A binder at this site had to cover hydrophobic side chains set among acidic and basic ones, on a surface made partly of helix and partly of loop. The target was a transposase IS30-like HTH domain-containing protein from Paracoccaceae, possibly a single domain of it, and the binder was a 123-residue nanobody.

Target sequence: MNSHSGNVELNTIKVHRTSLTHEEAILVWRLRQRGDKQHIIAAKLGVNPGRVADVLTGKTHKNACQISTR

Starting nanobody: QVQLVESGGGLVQAGGSLRLSCAASGATLSPVLMTWFRQAPGKEREFVAAVFIDDGATTYLPSVKGRFTISRDNAKNTVYLQMSSLKPEDTAVYYCGGLWWSTGGGGRVHRYWGQGTQVTVSS

All structures and outcomes here were predicted by computation, and none was measured.

At the start, the binder's Phe47 and Phe52 lay against target Ile26, and its Asp54 and Asp55 paired with target arginines, while CDR3 reached target Glu24 and Lys44. Each mutant was built on the template, meaning the best design up to that point. Substitutions always refer to the binder.

Leu99Val shortened a CDR3 side chain that had rested on target Glu23, Glu24 and Leu27. The change seemed to do essentially nothing to predicted binding, and the template stayed. Valine kept only Glu23, while binder Trp101 picked up target Leu45, so gains elsewhere may have offset the losses.

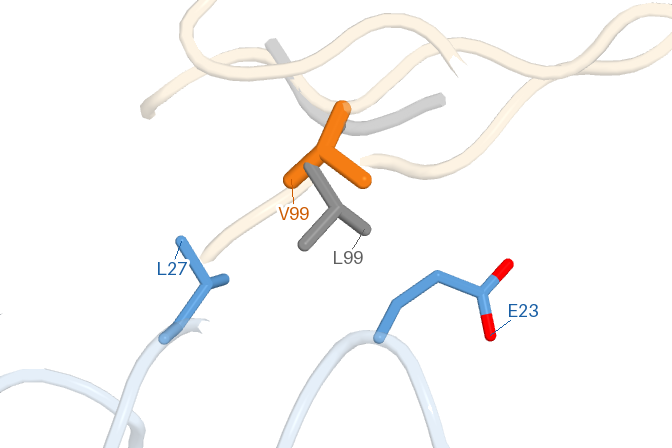
Leu99Val beside target Glu23 and Leu27, with the old side chain gray, the new one orange and target residues blue. Dashes in these pictures mark polar contacts in a single prediction; some don't hold up in repeat predictions, and the text doesn't count them.

Leu33Ile + Gly107Leu changed a CDR1 leucine that grazed target Glu23 and Ile26 and a CDR3 glycine that grazed target Lys44. The pair was evaluated for its effect on binding, and the prediction was unfavorable. Isoleucine settled against Ile26 and the new leucine against Lys44, closer contacts that did not explain the decline.

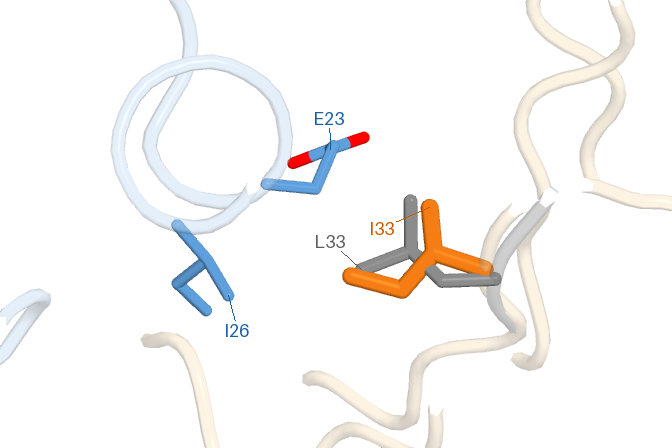
Leu33Ile with target Glu23 and Ile26.

The binder was next altered by Asp55Trp + Leu99Lys, replacing the CDR2 salt-bridge partner of target Arg30 and the leucine on target Glu23, Glu24 and Leu27. Its predicted grip was greatly loosened, and it could not be placed reliably on the target. Losing the charge pair was a plausible cause, though the lysine may also have contributed.

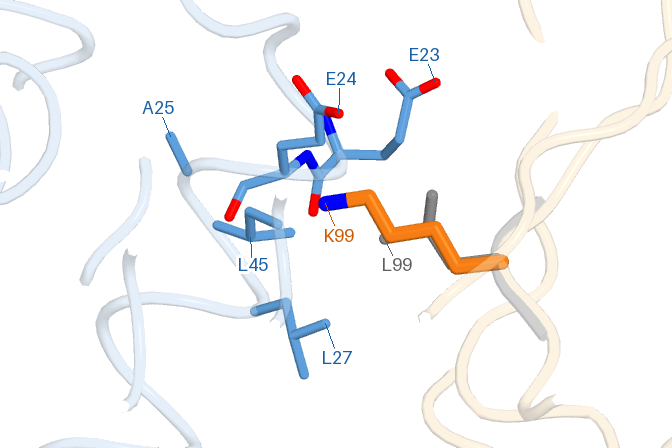
Leu99Lys laid onto the template's pose, near target Glu23, Glu24 and Leu27.

In Thr59Asn + Gly107Pro, the old CDR2 threonine had touched target Ile26 and hydrogen-bonded to the backbone of target Gln66, while the glycine had hardly reached target Lys44. Judged against the template, the modelled hold was firmer, and this mutant became the template. Asn59 kept Ile26 and bonded to the target backbone at Asn63, Ala64 and Gln66, and Pro107 leaned on Lys44. An amide can both donate and accept hydrogen bonds, which suits exposed loop backbone, and proline may have stiffened CDR3. Neither substitution was tested alone.

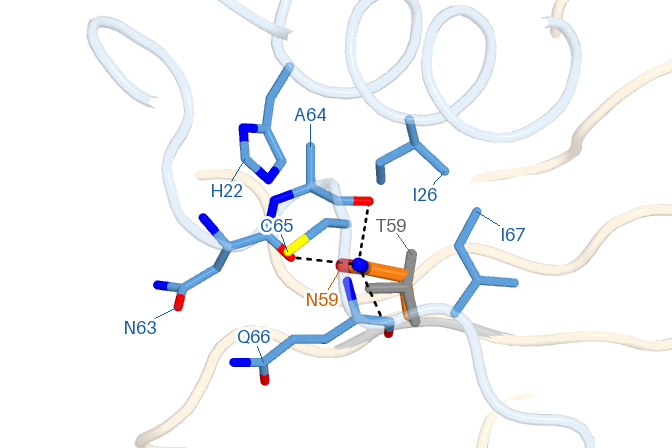
Thr59Asn with target Ile26 and the loop from Asn63 to Ile67.

Gly106Leu added a side chain at a CDR3 position with no lasting target contact. It seemed to leave predicted binding about where it was and was not kept. The leucine found no steady partner either, which probably accounted for the lack of effect.

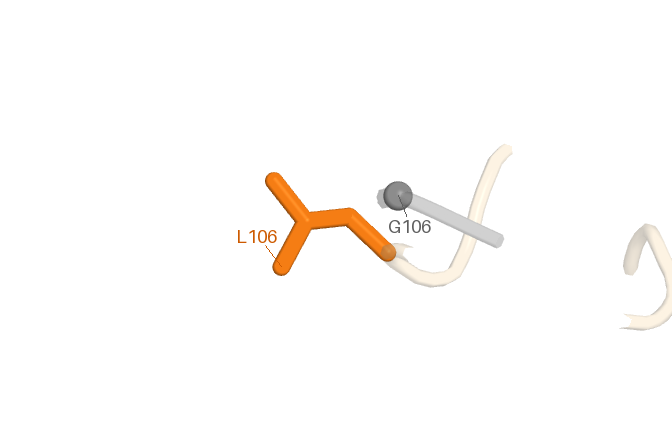
Gly106Leu, with no target residue near enough to draw.

Leu33Tyr + Pro107Asn replaced residues that now sat against target Glu23 and Lys44, respectively. When its binding was evaluated, the computed call was strongly unfavorable. No dependable pose emerged. The larger ring may have crowded the target helix, or CDR3 may have missed the proline's rigidity.

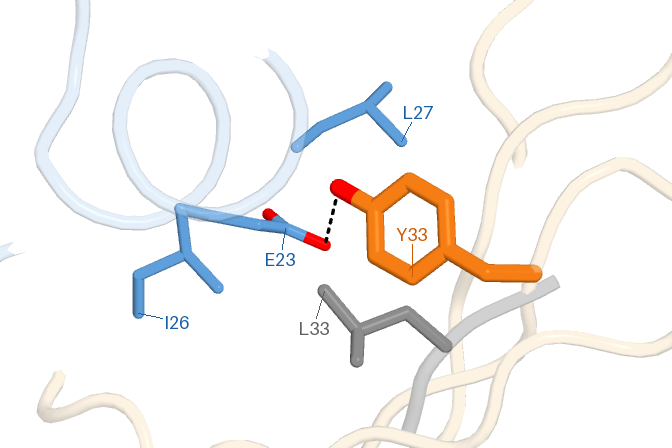
Leu33Tyr with target Glu23, Ile26 and Leu27.

Phe52Tyr + His110Tyr altered the CDR2 ring that covered target Ile26, Leu27, Arg30 and Ile67, and a CDR3 histidine that touched target Leu10. The expected grip was much weakened, with no convincing bound arrangement. Burying a hydroxyl in a largely nonpolar patch could have been costly, but the two tyrosines' effects could not be separated.

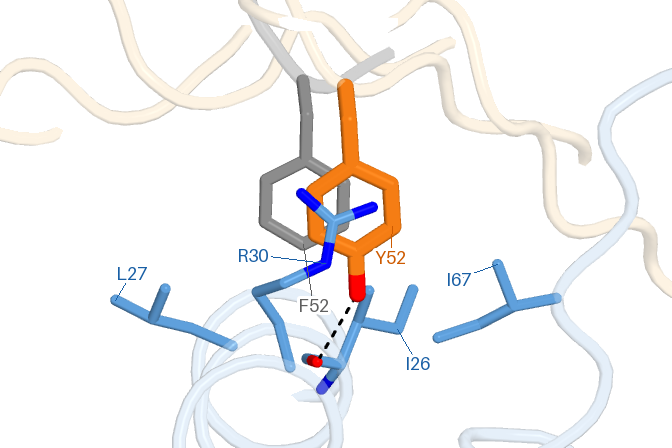
Phe52Tyr among target Ile26, Leu27, Arg30 and Ile67.

Val109Thr changed a CDR3 valine that only brushed target Asn11, Glu24, Leu27 and Lys44. Compared with the template, the predicted hold was firmer, and the substitution was carried forward. Threonine, similar in shape but bearing a hydroxyl, hydrogen-bonded to Glu24 and was probably a better neighbor for that carboxylate. The pose also shifted, bringing binder Trp101 and Arg108 onto target Leu45 and breaking the salt bridge between binder Asp54 and target Arg30.

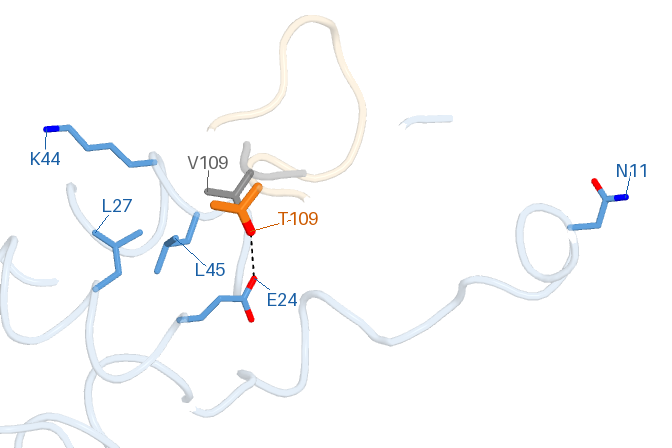
Val109Thr with target Asn11, Glu24, Leu27, Lys44 and Leu45.

Asp55Arg reversed the charge of a residue that by then bridged target Arg30 and Arg34. The change seemed to hurt predicted binding badly, leaving the nanobody without a trustworthy placement. The likely reason was that attraction to the arginines had become repulsion.

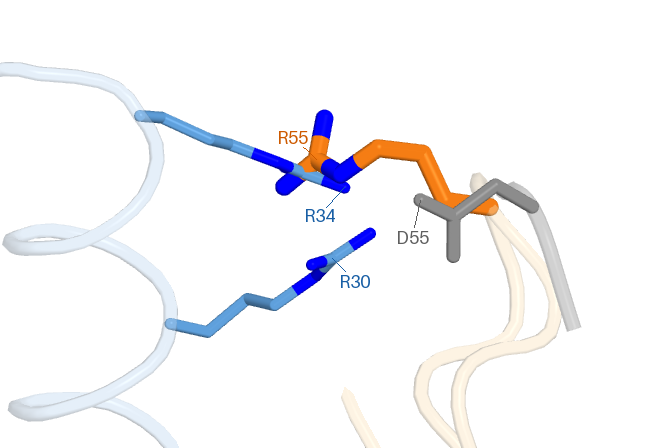
Asp55Arg laid onto the template's pose, beside target Arg30 and Arg34.

Thr58Leu + Pro107Glu + Arg111Lys replaced a threonine whose backbone bonded to that of target Ser68, a proline now touching target Arg17, and a CDR3 arginine that lay on target Thr21 and formed a salt bridge with Glu23. Its effect on binding was computed to be unfavorable. The backbone bond survived and Glu107 met target Lys44, but Lys111 scarcely reached Thr21 or Glu23. Lysine's shorter reach may have mattered, although the other substitutions could share the blame.

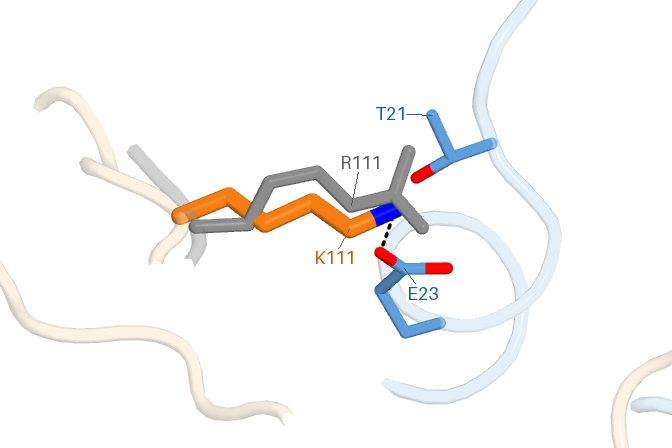
Arg111Lys with target Thr21 and Glu23.

The binder was then altered by Val32Ile + Gly106Leu + His110Lys. The CDR1 valine had touched target Leu27, while the other two residues had no steady partner. The predicted grip was tightened, making this the new template. Ile32 stayed on Leu27, Leu106 reached target Gly46, and Lys110 remained unengaged. Binder Arg108 also gained a backbone-to-backbone hydrogen bond with target Leu45. Gly106Leu had been neutral alone, so any benefit from it presumably depended on the shifted pose or the accompanying substitutions.

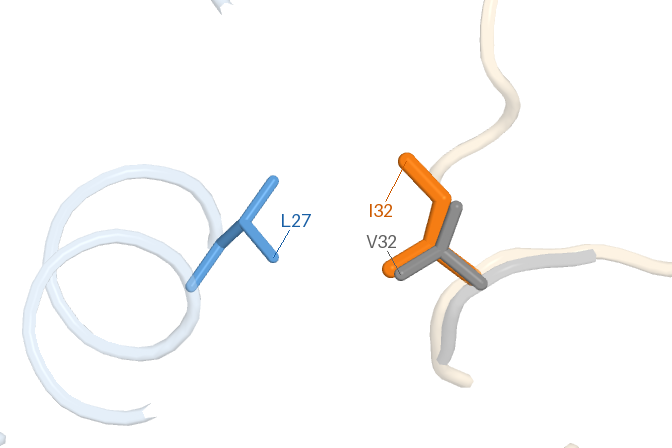
Val32Ile beside target Leu27.

Thr35Tyr + Phe52Glu exchanged a CDR1 threonine at the fringe of target Glu23 and the ring on target Ile26, Leu27, Arg30 and Ile67. Against the template, the modelled hold was far looser, and no reliable complex was found. A carboxylate probably suited the hydrophobic patch poorly despite the nearby arginine, and the bulky tyrosine may have added strain.

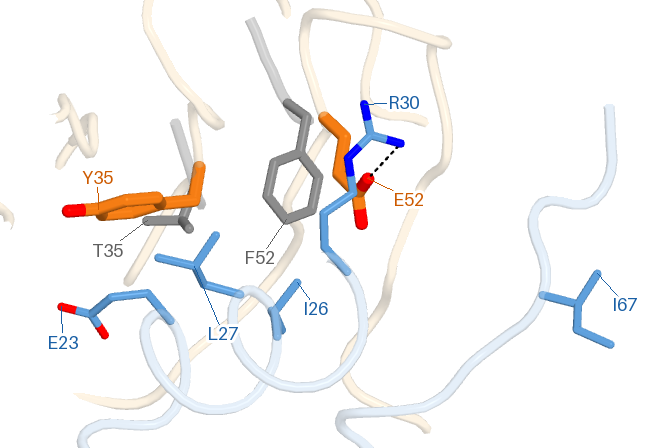
Thr35Tyr + Phe52Glu with target Glu23, Ile26, Leu27, Arg30 and Ile67.

Phe52Asn, on its own, put a small amide in place of the ring covering that same patch. It appeared to harm predicted binding severely, and the binder's position became uncertain. Because asparagine is neutral, the loss of nonpolar bulk seemed sufficient to do the damage, even without an added charge.

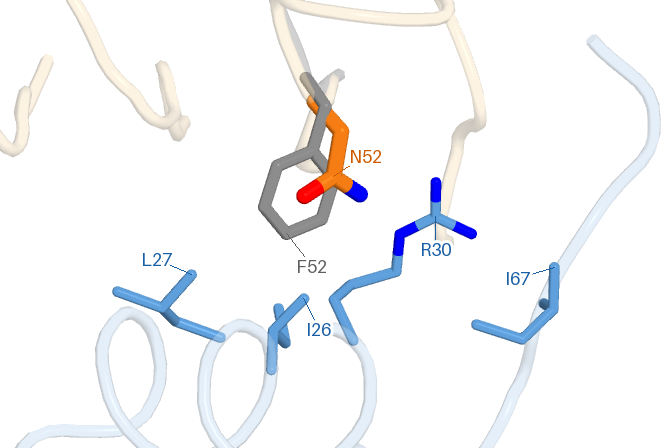
Phe52Asn with target Ile26, Leu27, Arg30 and Ile67.

Phe52Ala + Asp55Gln removed that ring together with the charge that paired with target Arg30 and Arg34. The pair was evaluated, and the predicted effect on binding was very unfavorable. With no credible pose to inspect, the inference was that lost packing, lost salt bridges or both were responsible.

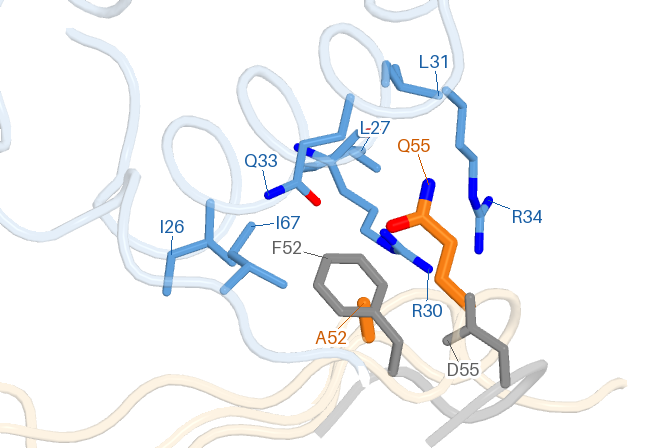
Phe52Ala + Asp55Gln laid onto the template's pose, near target Ile26, Leu27, Arg30, Arg34 and Ile67.

Leu33His altered the binder where leucine only skimmed target Glu23 and Ile26. The computed grip was loosened by a wide margin. Histidine pressed on Glu23 and bonded to its backbone, but binder Asn59 left Ile26 and binder Arg108 lost its backbone bond to target Leu45. Accommodating the ring may have disturbed more valuable contacts than it made.

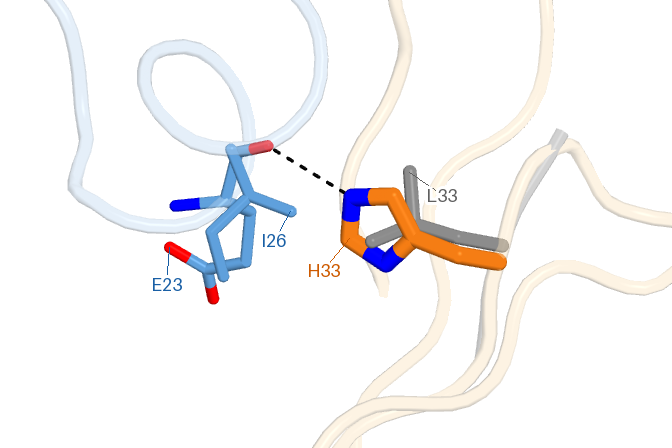
Leu33His beside target Glu23 and Ile26.

Phe52Leu substituted an aliphatic side chain for the aromatic one on target Ile26, Leu27, Arg30 and Ile67. Judged against the template, its predicted hold was far looser. Leucine retained Arg30 and Ile67 but no longer covered Ile26 or Leu27. Hydrophobicity alone was apparently insufficient without the ring's breadth.

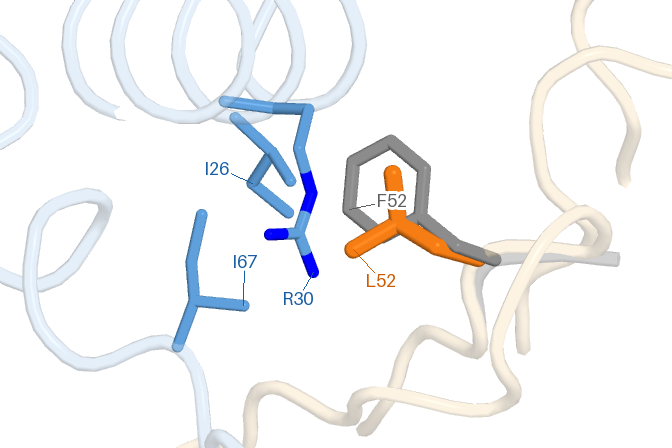
Phe52Leu with target Ile26, Arg30 and Ile67.

Ile32Val + Asn59Tyr + Pro107Tyr changed the isoleucine on target Leu27, the asparagine bonded to the target loop backbone, and a proline lightly touching target Glu24, Leu45, Gly46 and Val47. The combination seemed to hurt predicted binding greatly. Val32 kept Leu27, while Tyr59 lay on target Ile26 and Gln66 without the former hydrogen bonds. Tyr107 reached target His16 and Arg17, bonding to the latter's backbone. The pose shifted, and binder Phe52 lost target Ile67. The new contacts probably failed to repay the weakened attachment to the loop.

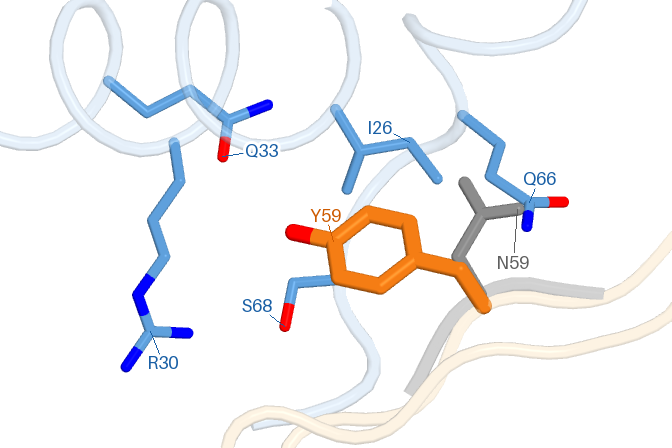
Asn59Tyr with target Ile26, Arg30, Gln33, Gln66 and Ser68.

The best design overall carried Val32Ile + Thr59Asn + Gly106Leu + Gly107Pro + Val109Thr + His110Lys. It was predicted to bind far better than the starting nanobody, and its interface was modelled with confidence.

Final nanobody: QVQLVESGGGLVQAGGSLRLSCAASGATLSPILMTWFRQAPGKEREFVAAVFIDDGATNYLPSVKGRFTISRDNAKNTVYLQMSSLKPEDTAVYYCGGLWWSTGGLPRTKRYWGQGTQVTVSS

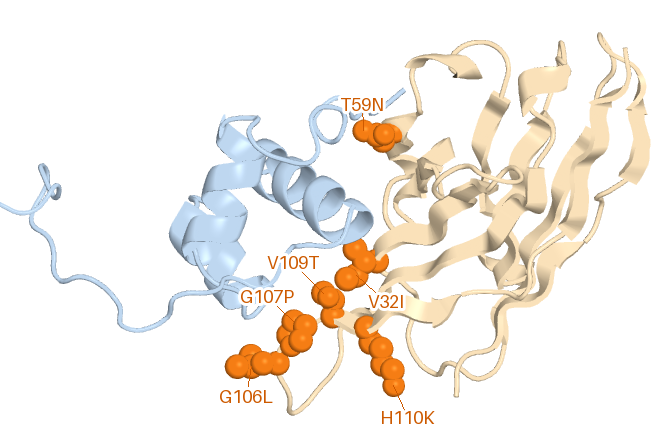
The final complex, with the target pale blue, the binder pale orange and side chains that differ from the start as orange spheres.

The predictions favored a binder centered on Phe52, spanning target Ile26, Leu27, Arg30 and Ile67, with an acidic Asp55 facing target Arg30 and Arg34. Around that core, they favored a small hydroxyl at binder position 109 for target Glu24. The preferred design also had an amide at 59 for the target loop backbone, arginine at 111 for target Glu23, proline at 107, and aliphatic side chains at 32 and 106 for target Leu27 and Gly46, although support for these came from combined substitutions. Framework Phe37 and Phe47 contributed packing but were never varied.

The clearest things to avoid, on these predictions, were a smaller or polar residue at binder position 52, a positive charge at 55, and histidine at 33, where mutants carrying isoleucine or tyrosine also fared worse. Added contacts did not by themselves signal improvement, and the favored designs all kept the phenylalanine and its neighboring aspartate while refining the fit around them.